# A nanobody against a thioredoxin family protein

How can a binder cover nonpolar side chains that sit among charged and polar ones? Burying hydrocarbon is generally favorable, but burying a charge costs hydration energy. This site poses that problem, mixing leucine, isoleucine and phenylalanine with acids, bases and asparagines on helices and neighboring loops. The target is a thioredoxin family protein from a Candidatus Melainabacteria bacterium, and the binder is a nanobody.

Target sequence: MQSIDPVEFEQIVTKTKNSKLIILDIYHDRCESCKQIEPVMEELKNDLSGNPNISFLKYDLSNPLTIYKSRKIAKELDLENLYKAQRYSGVVLFIDNNSKQVIDTLIAEYDITRYRKVIEERFKNLNS

Starting nanobody: EVQLVESGGGLVQAGGSLRLSCVASGITISSWYLAWYRQPPGNERDWVATILGSVPQYADSVKGRFTVSRDNAKNTLYLQMNSLEPEDTATYYCWDSKARIWGQGTLVTVSS

All structures and binding changes here are computational predictions, unconfirmed by measurement. Numbering is sequential along each chain, with no antibody scheme. Swaps are always in the binder, and each variant is compared with its parent, the best design so far.

## CDR2 and CDR3 at the helices and loops

G53E, in CDR2, is predicted to destabilize the complex. The glycine only grazes the target's E120, whereas glutamate puts a second negative charge beside it. Repulsion is the likely cost, and the parent stays.

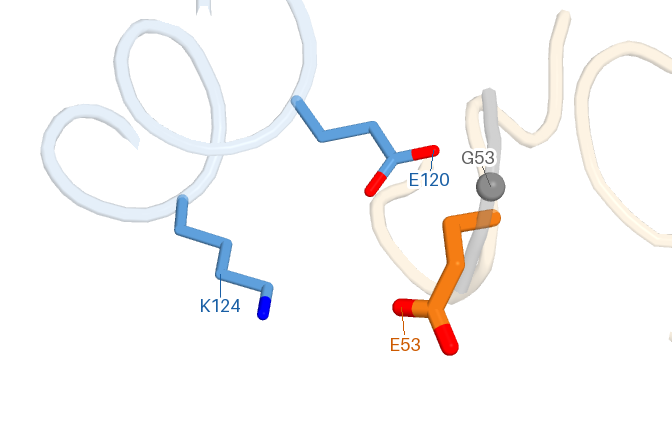
G53E near the target's E120 and K124, with the old side chain gray, the new one orange and target residues blue. Throughout, dashed lines are the polar contacts of just the one model drawn; the text follows the consensus of the predictions, so the two can differ.

Q57E, also in CDR2, leaves predicted affinity about the same. Glutamine hydrogen-bonds to the target's N51 and rests against its F123. Glutamate keeps the F123 contact and bonds to the target's N53 instead, while the binder's Y33 loses its packing with N51. Trading polar partners apparently gains nothing, and the swap is not kept.

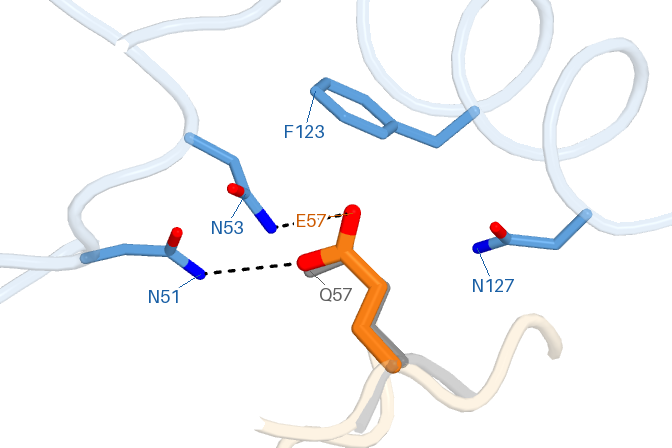
Q57E with the target's N51, N53, F123 and N127.

Q57M gives a better predicted binder. Methionine gives up the hydrogen bond to the target's N51 and lies against its N53 and F123, and the binder's Y33 again loses its packing with N51. A flexible nonpolar chain probably suits the face of F123 better than an amide does. This variant becomes the parent.

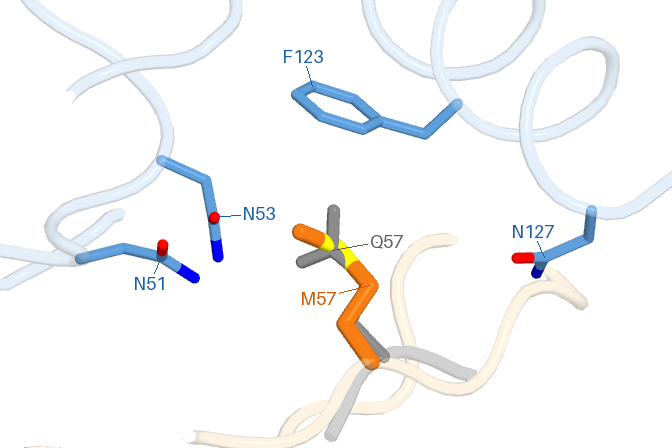
Q57M beside the target's N51, N53, F123 and N127.

With M57F and the CDR3 swap R100H together, predicted affinity is higher. Phenylalanine keeps methionine's contacts and also reaches the target's K20, L126 and N127. H100 still touches the target's N46, but lacks arginine's salt bridge to D47 and hydrogen bond to the E43 backbone. Elsewhere, the binder's V55 gains contact with the target's E120, its W47 loses packing with N51, and its K63 no longer sits near the like-charged K20. The ring's wider coverage is a plausible reason for the gain, though neither swap is isolated. Both are carried forward.

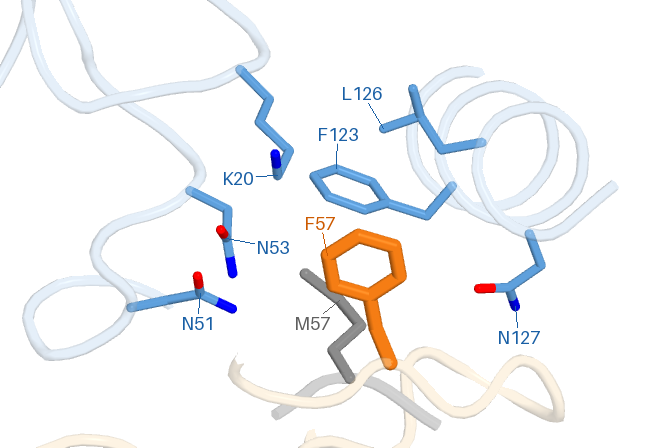
M57F among the target's K20, N51, N53, F123, L126 and N127.

## CDR1 and CDR2 across the helical face

Combining Y33D in CDR1 with F57V ranks far worse. In the parent, Y33 covers the target's D47, L48 and N51 and hydrogen-bonds to N51. The variant has no reliable modelled placement. Removing both rings and introducing an acid near D47 could each contribute, and the parent stays.

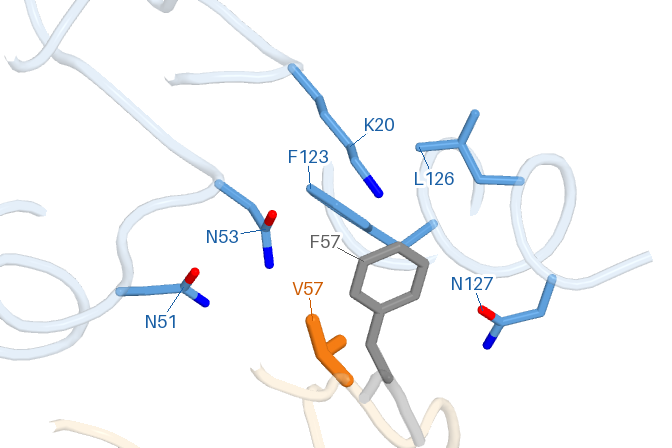
F57V with the target's K20, N51, N53, F123, L126 and N127.

I29L in CDR1, paired with F57I, is expected to hurt. Neither residue at binder position 29 touches the target consistently. Of the ring's target partners, I57 retains only F123, and the binder's L52 loses the target's I119. The binder's W47 and T50 gain contacts with the target's N51, but its K63 again approaches the target's K20. Reduced coverage at 57 is the likelier cause, although I29L could act indirectly. Neither swap is kept.

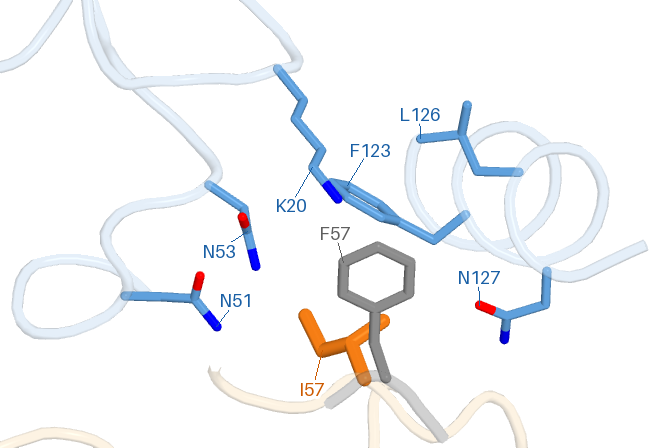
F57I near the target's K20, N51, N53, F123, L126 and N127.

W32L in CDR1 and V55I in CDR2 make a much poorer predicted binder. The parent's W32 spans the target's L48, R116, I119 and E120 and hydrogen-bonds to E120, while V55 meets the target's E120, F123 and K124. Both replacements are nonpolar, yet the modelled binding mode becomes uncertain. Shape may matter, but this pair cannot show at which position. The parent is retained.

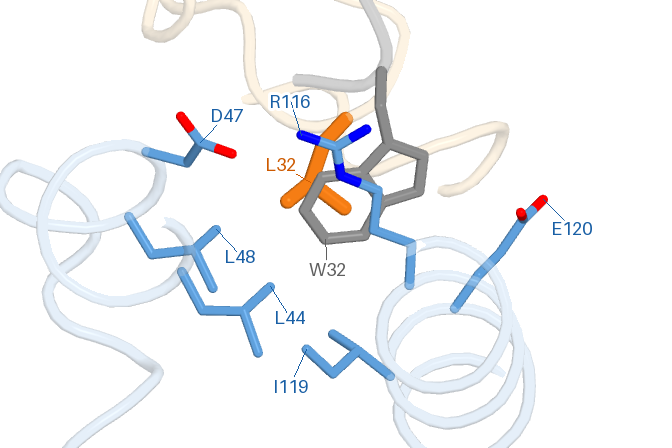
W32L with the target's L44, D47, L48, R116, I119 and E120.

Predicted affinity is far lower with W32Q plus the CDR2 swap L52K, and no dependable pose emerges. The parent's L52 sits against the target's I119 and F123, so it and W32 both cover I119. An amide and a charged amine are probably poor substitutes on this hydrocarbon surface. Both swaps are dropped.

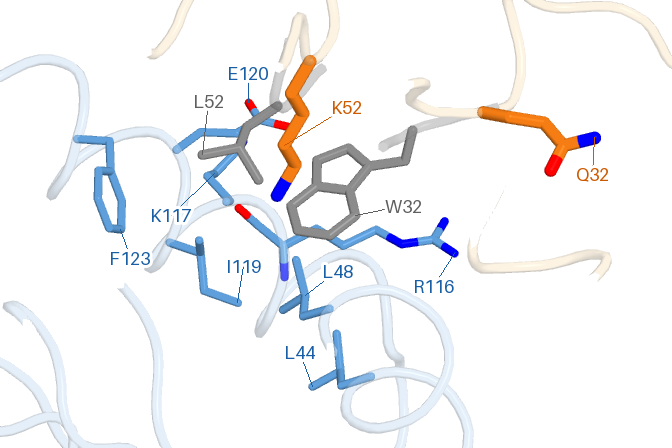
W32Q and L52K laid onto the parent's pose, near the target's L48, R116, I119, E120 and F123.

L52T alone is predicted to destabilize the complex severely. Threonine is shorter and more polar than leucine, and probably cannot cover the target's I119 and F123 in the same way. That remains an inference, since the variant's position on the target is unresolved. The parent keeps L52.

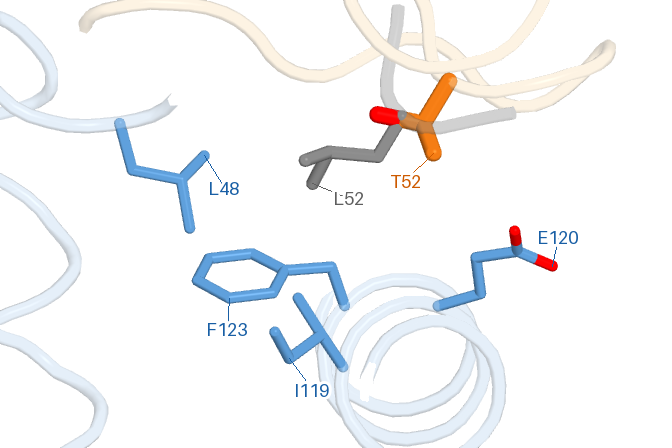
L52T laid onto the parent's pose, beside the target's L48, I119, E120 and F123.

F57V, now on its own, ranks far worse. Valine still touches the target's F123 but loses K20, N53, L126 and N127, and the binder's L52 loses the target's I119. Nonpolar character without reach seems insufficient, and F57 stays. This swap could by itself explain the earlier result with Y33D, leaving that swap's effect unknown.

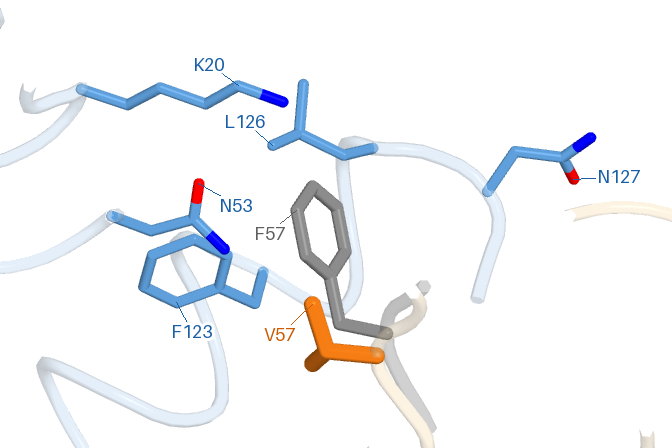
F57V with the target's K20, N53, F123, L126 and N127.

L52F with the CDR3 swap S97N is expected to hurt greatly. In the parent, S97 lies against the target's D47. Both replacements are larger and might crowd the interface, at D47 or at the target's I119 and F123. No trustworthy pose is available to separate these possibilities, and neither swap is kept.

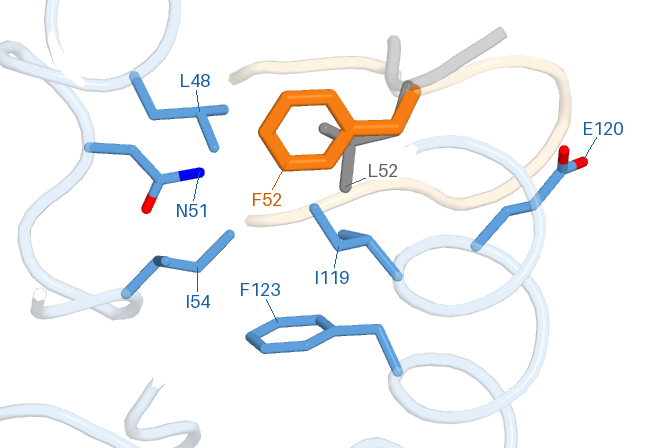
L52F among the target's L48, N51, I54, I119, E120 and F123.

F57E makes a far poorer predicted binder and is set aside. Glutamate hydrogen-bonds to the target's N51 and N53 and touches F123, but loses K20, L126 and N127. The new bonds apparently cannot repay the lost packing. The same residue was neutral as a replacement for glutamine, a reminder that a swap's value depends on what it displaces.

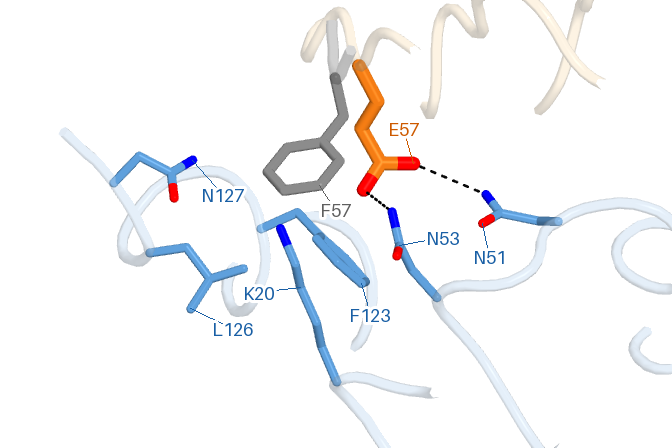
F57E beside the target's K20, N51, N53, F123, L126 and N127.

For W32E with S97Y, predicted affinity is much lower, and the binder has no convincing placement. Glutamate replaces a broad ring with a negative charge near the target's D47 and E120, while tyrosine adds bulk where serine met D47. Either could be responsible, and the parent stands.

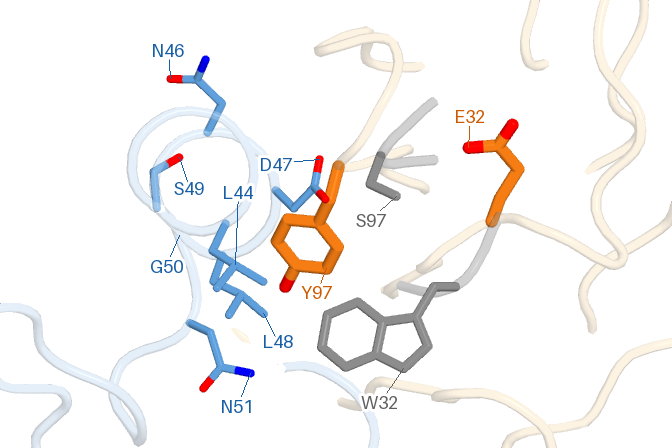
W32E and S97Y laid onto the parent's pose, near the target's L44, N46, D47, L48 and N51.

F57Y ranks about the same as the parent. Tyrosine touches the same target residues, K20, N53, F123, L126 and N127. The shared ring appears to do the work, with the hydroxyl tolerated but adding no clear benefit. F57 is retained.

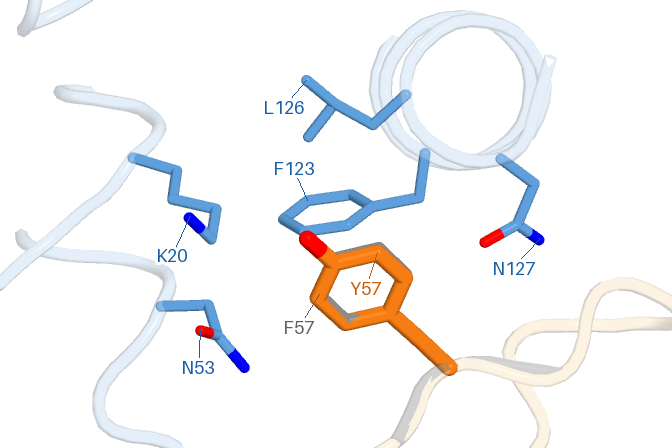
F57Y among the target's K20, N53, F123, L126 and N127.

W32I is predicted to destabilize the complex greatly, leaving its geometry uncertain. This variant isolates the tryptophan, which stays in the parent. Isoleucine is hydrophobic, but it cannot donate the hydrogen bond to the target's E120 and is probably too small to span L48, R116 and I119.

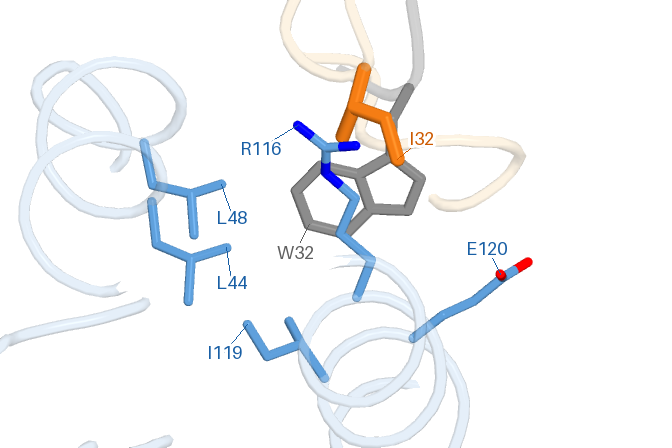
W32I with the target's L44, L48, R116, I119 and E120.

V55I alone ranks far worse and is not kept. Valine touches the target's E120, F123 and K124, whereas isoleucine retains only K124. The extra carbon may disturb a snug fit, although the contacts do not fully explain so large an effect. It also means the earlier paired result cannot be pinned on W32L.

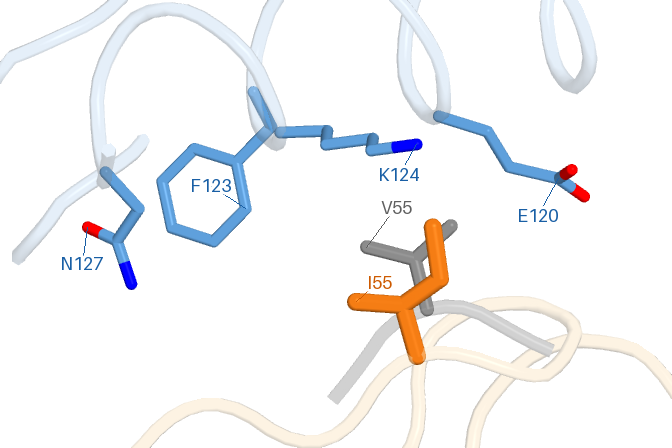
V55I beside the target's E120, F123, K124 and N127.

## The whole interface

The best design carries Q57F, reached through methionine, and R100H. It is a far better predicted binder than the start, and its interface is modelled with confidence.

Final nanobody: EVQLVESGGGLVQAGGSLRLSCVASGITISSWYLAWYRQPPGNERDWVATILGSVPFYADSVKGRFTVSRDNAKNTLYLQMNSLEPEDTATYYCWDSKAHIWGQGTLVTVSS

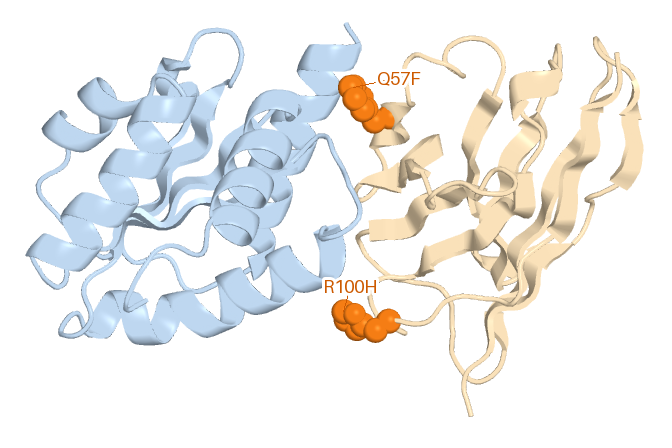
The final complex, with the target pale blue, the binder pale orange and side chains that differ from the start as orange spheres.

The predictions favor closely fitted cover for the target's L48, I119, F123 and L126. Binder position 57 does best with an aromatic ring, phenylalanine or tyrosine, reaching from the target's N53 across F123 to L126 and N127. Position 32 favors tryptophan, which combines broad packing with a hydrogen bond to the target's E120. Leucine at 52 and valine at 55 complete the cover of the helix.

The binder's Y33, S97 and H100 meet the target's stretch from N46 to N51, but they were changed only in pairs, so their individual needs are unsettled. The parent's gain with H100 does suggest that a salt bridge to the target's D47 is dispensable.

The predictions argue against an acid at binder position 53 beside the target's E120, a short branched or acidic replacement for the ring at 57, and threonine at 52. They also disfavor isoleucine at 32 or 55: on this target, a nonpolar side chain appears to need the size and shape that fit its position.